# Reading a nanobody interface on a Streptomyces serine protease

The target is a serine protease from an unclassified Streptomyces, possibly shown as one domain only. Proteases of this class cut protein chains using a reactive serine. The binder is a nanobody, a single antibody domain that binds mainly through three loops, CDR1 to CDR3. Both chains are numbered sequentially, not by an antibody scheme.

Target sequence: MLGMAGAASASEATDADRTAQVVESATGTGAVARAPGKGVSVPPSAAGAVKARTADGGSVSIGLPQTKNVPGAKAGRGTTVYPGAAPSTDLAVQATPEGGVRALAVLKDKTAPREQRYAIGLPDGTRLVKAGTGAVAAVGRDGKVLGAFAAPWAKGADGRELPTDYRIEGNVLVQSVQTTGSTAFPVVADPWYDPPRGKAGTPSSASPARARTGRSTELRAEPWPALRPSAPEP

Starting nanobody sequence: EVQLVESGGGLVQPGGSLRLSCTASGMILEVLQTGWYRQAPGNQRELAATIIFDGKLFYADSVKGRFTISRDKNTVYLQMNSLKPEDTAVYYCHLAALDPSHYLIEYWGQGTQVTVSS

The predicted pose of the binder on its target:
Amino acid sequence: MLGMAGAASASEATDADRTAQVVESATGTGAVARAPGKGVSVPPSAAGAVKARTADGGSVSIGLPQTKNVPGAKAGRGTTVYPGAAPSTDLAVQATPEGGVRALAVLKDKTAPREQRYAIGLPDGTRLVKAGTGAVAAVGRDGKVLGAFAAPWAKGADGRELPTDYRIEGNVLVQSVQTTGSTAFPVVADPWYDPPRGKAGTPSSASPARARTGRSTELRAEPWPALRPSAPEP
Amino acid sequence: EVQLVESGGGLVQPGGSLRLSCTASGMILEVLQTGWYRQAPGNQRELAATIIFDGKLFYADSVKGRFTISRDKNTVYLQMNSLKPEDTAVYYCHLAALDPSHYLIEYWGQGTQVTVSS
């Protein structure tokens, strides 16, 4: 009993470091904020909720799909890891430099749950609405988009994207991830919440980041026209 | 770079009409909301009319029945009828969209002046 205390501590730190490496490889290390911005909080343990701002000055809360209230461990470039917080699953949270958050599930093997359920707290009168790309917007009572969850994504350990989708059940955002016998585990999946960013009156100052020319195919979700890129397909 | 270019503002007498247009350009993954805000001198910017990606329209109470928002391709329009001096403001085109990096960005035009005066 007594001689194992140091080994257990080292093993827990190693597990969090491994999970952070997996997550940051999948999400990219440049997207991780060193410290959360104002109005963003990362829960100290898995049963807590991630909080971020909405555009109306309120907040959104994102409950993690935990079944075990594991303490958070900071690892990597600022990822908070909740090792083993769900069956065959580590959970993680990243704050982004621009005031958004990612709530990540690391599915360790095929026995991990195929659905991840995130309980969402919203300002009164706010509803979740799913867009054509699979993004989910939080729309306030006056019709203002207060924030959004980007289209869901999931990646296997081989870097291949996996089929995934959101379903809205009341105030619960449910992410499904389709795996097969050939899926390379661990699988990383996340909701990525952002409040709107931008400045009044100056659209050129709202550009957040590096130009991306990859998948710039116009996504024509009915009924919205998408803007066409000026450059041809790469 | 995403850019919004407004046109159609000007001076009009009370009871008159104006049609604003806003053409968007640049790379966007998905538009979640587009519309018009306005700002009168000394006031905060306020929503006038907006279209949500699910087809719902929202109007400020002060313009309901007189303004009509519509969209055709990458251009959004605001038809303003029965204009009142209280409608005098700078009107800003607004877009809330996901950029290719998955960020939710608000984009604003430079503004077009609408003046309703006899």

The target's site combines strands lined with small nonpolar residues, such as Val129, Ala131, Val139 and Ala148, with loops rich in arginine and lysine. Trp192 and Trp224 add aromatic surface, and Glu98, Asp142 and Asp194 supply scattered negative charge.

All structures and outcomes here were computed, not measured. Each variant was built on the parent sequence, meaning the best design so far, and replaced it only if it came out ahead.

## Gly26 to isoleucine, Phe53 to tyrosine, Phe58 to methionine

This variant carried isoleucine in place of Gly26 in CDR1, and tyrosine in place of Phe53 and methionine in place of Phe58 in CDR2. It came out behind the parent sequence in the prediction. Phe53 had packed on the target's Val129, Lys130 and Ala131; Tyr53 kept only Ala131, adding Gly132 and a hydrogen bond to its backbone. Met58 still met Asp142 and Gly143, and residue 26 had no steady contact before or after. Tyrosine's added polarity may suit the nonpolar patch less well, but the three substitutions cannot be separated.

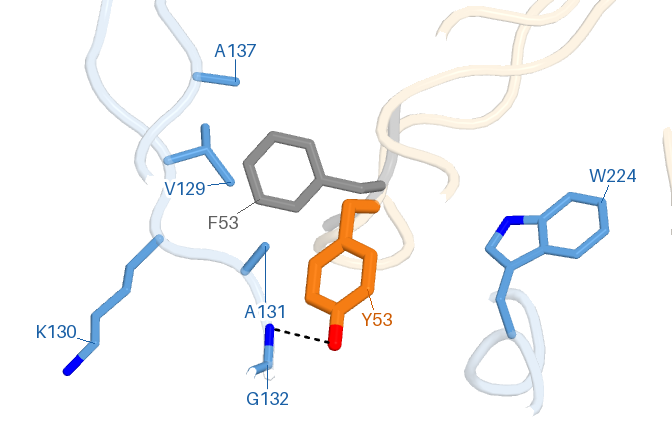
Phe53 (gray) and its replacement Tyr53 (orange) near the target's Val129, Lys130, Ala131 and Gly132 (blue). Only one of the repeated predictions is pictured each time, with dashes for its possible hydrogen bonds; the text follows the consensus of the predictions, so the two can differ.

## Phe58 to glycine, Leu98 to valine, Pro100 to glutamine

Here glycine stood in place of Phe58, with valine in place of Leu98 and glutamine in place of Pro100, both in CDR3. The variant came out far behind in the prediction. Gly58 lost the packing on the target's Asp142 and Gly143, probably because it has no side chain to offer. Val98 packed on Ala150, while position 100 stayed without steady contact. Glu30 also lost a hydrogen bond to the backbone of Gly132, so the damage was not confined to one site.

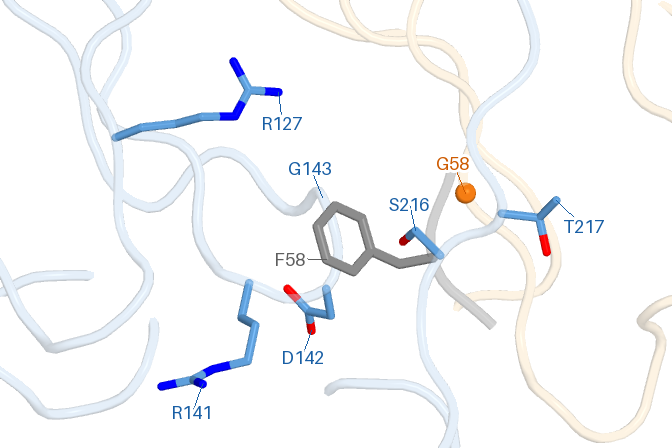
Glycine in place of Phe58, with the target's Arg127, Arg141, Asp142 and Gly143.

## Lys56 to arginine, Tyr103 to proline, Ile105 to leucine

Arginine in place of Lys56 in CDR2 was joined by proline in place of Tyr103 and leucine in place of Ile105 in CDR3. In the prediction, this variant came out behind. Pro103 still touched the target's Trp192 but gave up Arg197, and Leu105 kept Arg197 but not Pro208. Arg56, like Lys56, faced the like charge of Arg127, and the neighboring Asp54 lost its salt bridge to that residue. Loss of this charge pairing may have contributed, though no single substitution can be blamed.

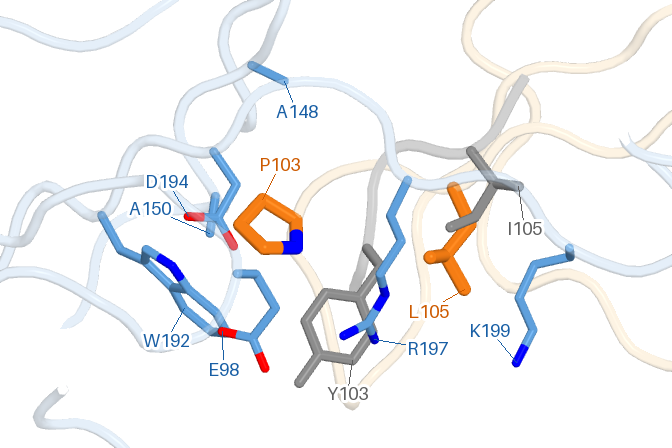
Proline in place of Tyr103 and leucine in place of Ile105, near the target's Glu98, Trp192, Asp194 and Arg197.

## Leu104 to tryptophan

This variant had tryptophan in place of Leu104 in CDR3, and it came out far behind in the prediction. Leu104 had packed on the target's Gly147, Ala148 and Pro196. Trp104 moved to Val145, Pro195 and Pro196, keeping the backbone pairing with Arg197. Elsewhere, Glu30 lost its backbone hydrogen bonds and Asp54 its salt bridge to Arg127. The larger side chain probably did not fit without shifting the whole nanobody.

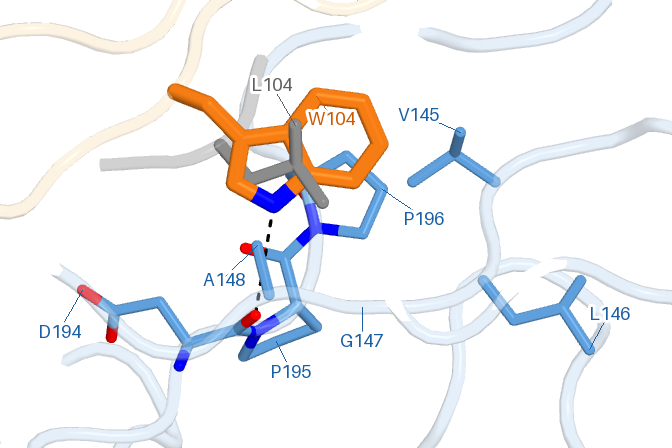
Tryptophan in place of Leu104, with the target's Val145, Gly147, Ala148, Pro195 and Pro196.

## Leu32 to isoleucine, Gln33 to arginine, Leu104 to asparagine

Isoleucine in place of Leu32 and arginine in place of Gln33, both in CDR1, were combined with asparagine in place of Leu104. The prediction put this variant far behind. The parent's Gln33 side chain had hydrogen-bonded to the backbone of the target's Gly143 and Val145, and Leu104 had filled its nonpolar contact. The model found no reliable placement for the variant, so its contacts cannot be compared. Polar asparagine may be a poor match for Leu104's surroundings, but the other two changes remain possible causes.

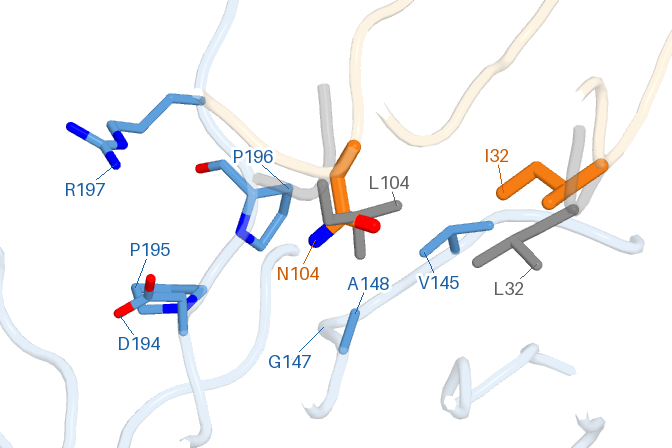
Asparagine in place of Leu104 and isoleucine in place of Leu32, near the target's Val145, Gly147, Ala148 and Pro196.

## Leu104 to lysine

Lysine in place of Leu104 was the only substitution here, and the variant came out far behind in the prediction. Again the model could not settle on a dependable placement. The likely reason is that a positive charge replaced a nonpolar side chain against the target's Gly147, Ala148 and Pro196.

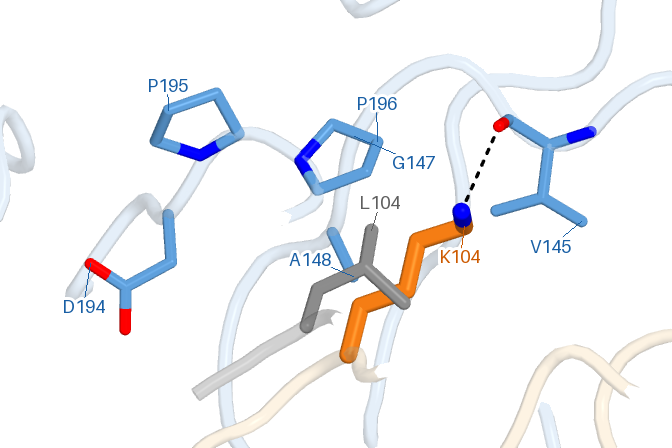
Lysine in place of Leu104, with the target's Val145, Gly147, Ala148, Pro195 and Pro196.

## Ile52 to valine, Pro100 to arginine, Glu106 to serine

This variant combined valine in place of Ile52 in CDR2 with arginine in place of Pro100 and serine in place of Glu106 in CDR3. It came out roughly level with the parent in the prediction, and the parent was kept. Val52 held the contacts with the target's Val139 and Gly143, as expected of a similar nonpolar side chain. Ser106 lost the packing on Pro196 but kept the backbone pairing with Arg197 and gained another with Lys199. Position 100 remained without steady contact.

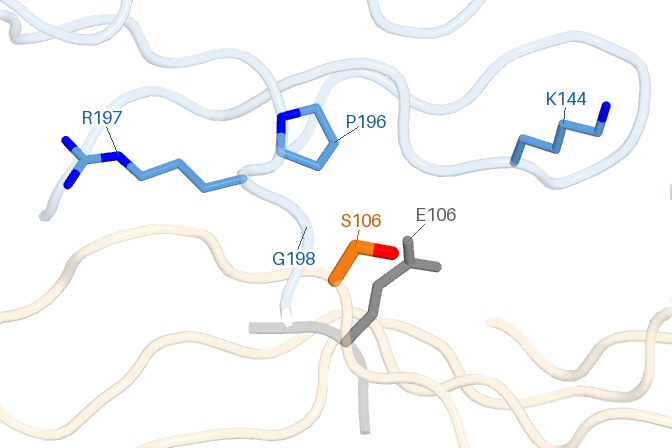
Serine in place of Glu106, with the target's Lys144, Pro196, Arg197 and Gly198.

## Lys56 to aspartate

With aspartate in place of Lys56 alone, the variant came out about even in the prediction, and the parent stayed. Lys56 had lain against the target's Arg127 despite their like charges; Asp56 instead formed salt bridges with Arg127 and Arg228. That looks like better chemistry, yet it brought no predicted gain, and the contacts do not say why.

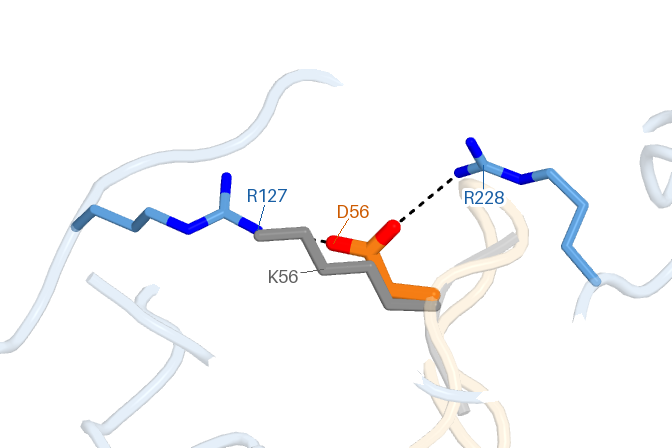
Aspartate in place of Lys56, with the target's Arg127 and Arg228.

## Glu30 to tyrosine, Asp99 to serine, Ser101 to arginine

Tyrosine in place of Glu30 in CDR1 came with serine in place of Asp99 and arginine in place of Ser101 in CDR3. This variant came out behind in the prediction. Glu30's side chain had hydrogen-bonded to Thr133 and to the backbone of Gly132 and Thr133 on the target; Tyr30 packed there but kept only the Gly132 bond. Arg101 exchanged a hydrogen bond to Arg212 for packing on Arg210, and position 99 had no steady contact. Fewer hydrogen bonds at position 30 may have weakened the predicted fit, though the changes came together.

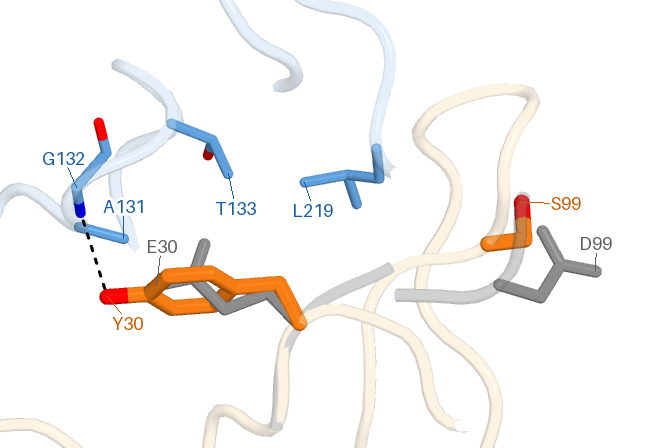
Tyrosine in place of Glu30 and serine in place of Asp99, near the target's Ala131, Gly132, Thr133 and Leu219, with the old binder laid onto the new pose.

## Val31 to arginine, Gln33 to isoleucine, Thr34 to leucine

Three neighbors in CDR1 changed: arginine in place of Val31, isoleucine in place of Gln33 and leucine in place of Thr34. The variant came out behind in the prediction. Arg31 lost Val31's packing on the target's Trp224, while Leu34 retained its own. Ile33 still packed on Lys144 and Val145 but lost the hydrogen bonds to the backbone of Gly143 and Val145. Replacing nonpolar Val31 with a charged residue may have hurt, but this variant does not isolate it.

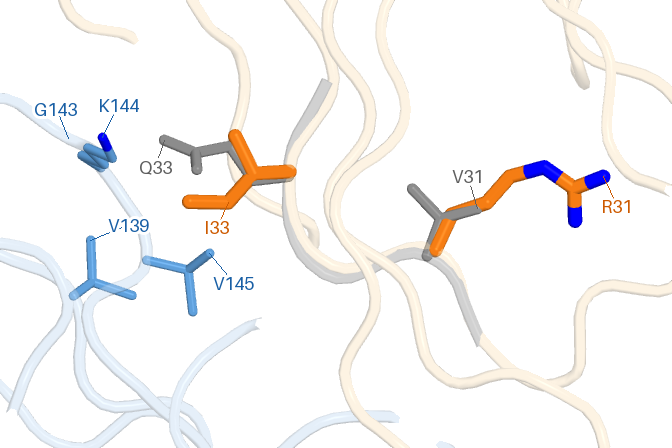
Isoleucine in place of Gln33 and arginine in place of Val31, near the target's Val139, Gly143, Lys144 and Val145, with the old binder laid onto the new pose.

## Leu104 to valine

Valine in place of Leu104 was tried by itself, and it came out behind in the prediction. Val104 kept the target's Ala148 and Pro196 and the backbone pairing with Arg197, but lost Gly147. The shorter side chain probably filled the space less completely.

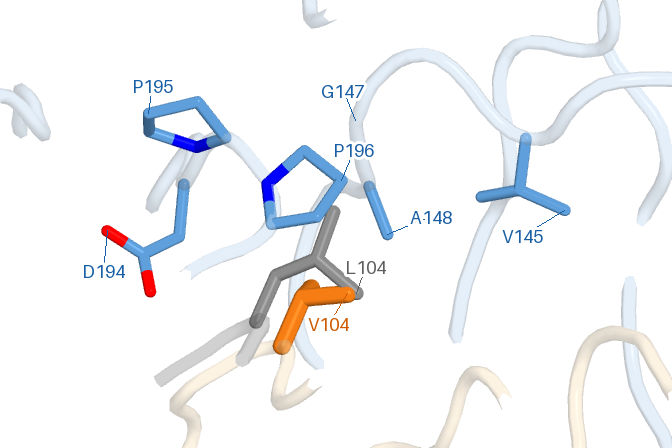
Valine in place of Leu104, with the target's Val145, Gly147, Ala148, Pro195 and Pro196.

## Gly26 to valine, Glu30 to valine, Tyr103 to arginine

Valine replaced both Gly26 and Glu30 in CDR1, and arginine stood in place of Tyr103 in CDR3. The prediction placed this variant behind. Val30 kept packing on the target's Thr133 but lost Ala131 and every hydrogen bond Glu30 had made, as a nonpolar side chain must. Arg103 gained a salt bridge with Glu98, yet lost Trp192 and sat close to the like charge of Arg197. Position 26 again had no steady contact, and the effects of the other two cannot be divided.

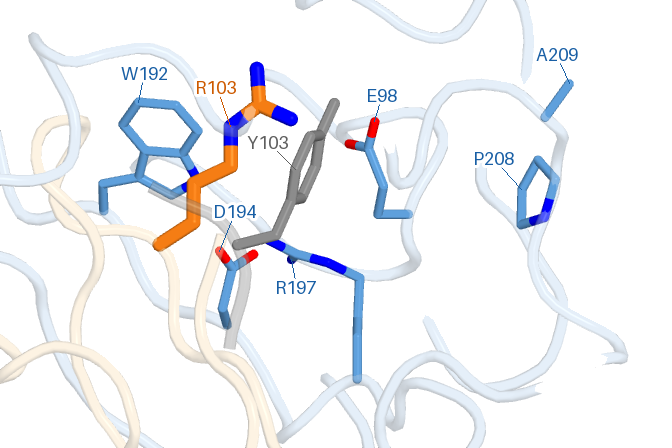
Arginine in place of Tyr103, with the target's Glu98, Trp192, Asp194 and Arg197.

## Phe58 to tyrosine

This variant carried tyrosine in place of Phe58 in CDR2 and nothing else. It came out ahead in the prediction and became the new parent sequence. Tyr58 kept the packing on the target's Asp142 and Gly143, added Val139, and formed a hydrogen bond to Arg127. The likely advantage is that tyrosine keeps the aromatic ring while adding a polar group.

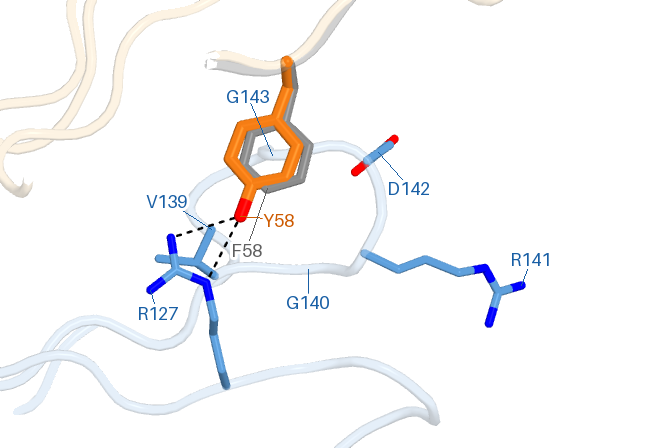
Tyrosine in place of Phe58, near the target's Arg127, Val139, Asp142 and Gly143, with the old binder laid onto the new pose.

## Gln33 to phenylalanine

On the parent with Tyr58, phenylalanine in place of Gln33 was tested alone. It came out about level in the prediction, so Gln33 stayed. Phe33 lost the hydrogen bonds to the backbone of the target's Gly143 and Val145 but packed on Val139, Lys144 and Val145. Added nonpolar contact may have offset the lost polar ones.

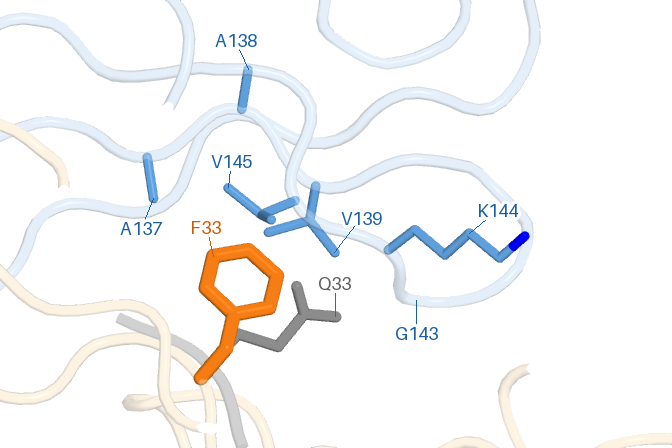
Phenylalanine in place of Gln33, with the target's Val139, Gly143, Lys144 and Val145.

## Leu29 to threonine, Asp54 to tyrosine, Tyr103 to phenylalanine

Threonine in place of Leu29 in CDR1, tyrosine in place of Asp54 in CDR2 and phenylalanine in place of Tyr103 in CDR3 made up this variant. It came out far behind in the prediction. Tyr54 kept packing on the target's Val129 but lost the salt bridge with Arg127, since it lacks aspartate's negative charge. Thr29 made only slight contact with Thr133, and Phe103 kept Trp192 and Arg197 but not Pro203. The lost charge pairing is a plausible contributor, not a proven cause.

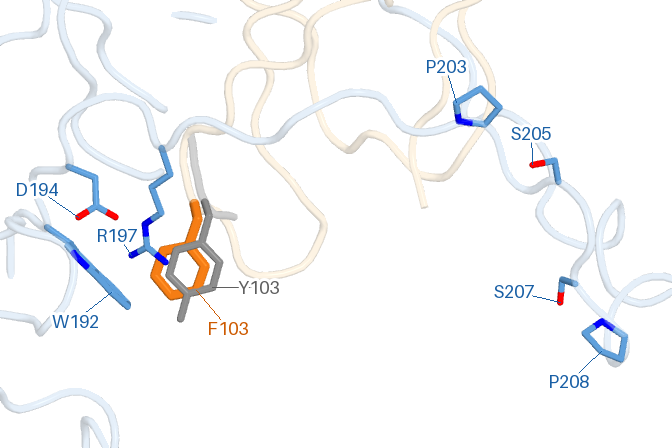
Phenylalanine in place of Tyr103, with the target's Trp192, Arg197, Pro203 and Pro208.

## Ile52 to valine, Ala96 to valine, Ser101 to arginine

Valine in place of Ile52 was combined with valine in place of Ala96 and arginine in place of Ser101, both in CDR3. The variant came out ahead in the prediction, and all three substitutions were carried forward. Val52 preserved the packing on the target's Val139 and Gly143. Ala96 had made no steady contact, whereas Val96 packed on Val145 and Pro196; Arg101 made only a faint contact with Trp192. The larger nonpolar side chain at position 96 may have helped, but the gain belongs to the set.

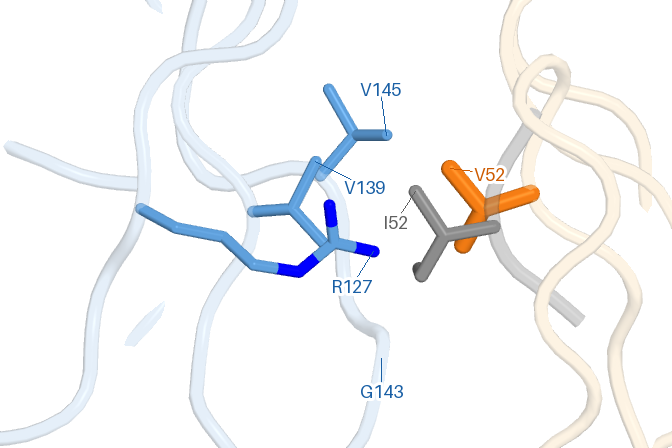
Valine in place of Ile52, with the target's Arg127, Val139, Gly143 and Val145.

## The final sequence

The best design carried Tyr58, Val52, Val96 and Arg101. It came out far ahead of the starting nanobody in the prediction, with a confidently modelled interface.

Final nanobody sequence: EVQLVESGGGLVQPGGSLRLSCTASGMILEVLQTGWYRQAPGNQRELAATIVFDGKLYYADSVKGRFTISRDKNTVYLQMNSLKPEDTAVYYCHLVALDPRHYLIEYWGQGTQVTVSS

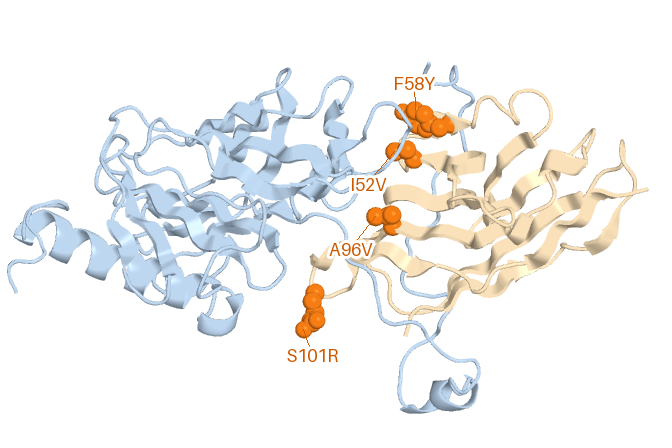
The whole final complex, with the target in pale blue, the binder in pale orange and the side chains that differ from the start as orange spheres.

## What this target wants from a binder

The predictions favor a nonpolar core flanked by well-placed polar groups. The clearest demand is leucine at position 104, against the target's Gly147, Ala148 and Pro196: valine, tryptophan and lysine each fell behind when tried alone, and asparagine did so in company. Avoid charge, polarity, excess bulk or a shorter side chain there.

Position 58 favors tyrosine, which packs beside Asp142 and Gly143 and hydrogen-bonds to Arg127; its advantage over phenylalanine was isolated. Nearby, Asp54 is worth keeping for its salt bridge with Arg127, though its only replacement came with other changes. More negative charge is not automatically better, since aspartate at position 56 brought no gain.

With less certainty, the predictions favor keeping Glu30 for its hydrogen bonds around Gly132 and Thr133, Phe53 for the nonpolar strand patch, and Tyr103 beside Trp192 and Arg197. Every replacement at these three positions fell behind, but always alongside others. Position 33 tolerated glutamine or phenylalanine; arginine and isoleucine appeared only in combinations that fell behind.

Valine at position 52 keeps its nonpolar contacts, and valine at 96 adds some against Val145 and Pro196, but neither has been shown to help alone. Arginine at 101 appeared in one variant that fell behind and one that came out ahead, so its own value remains open.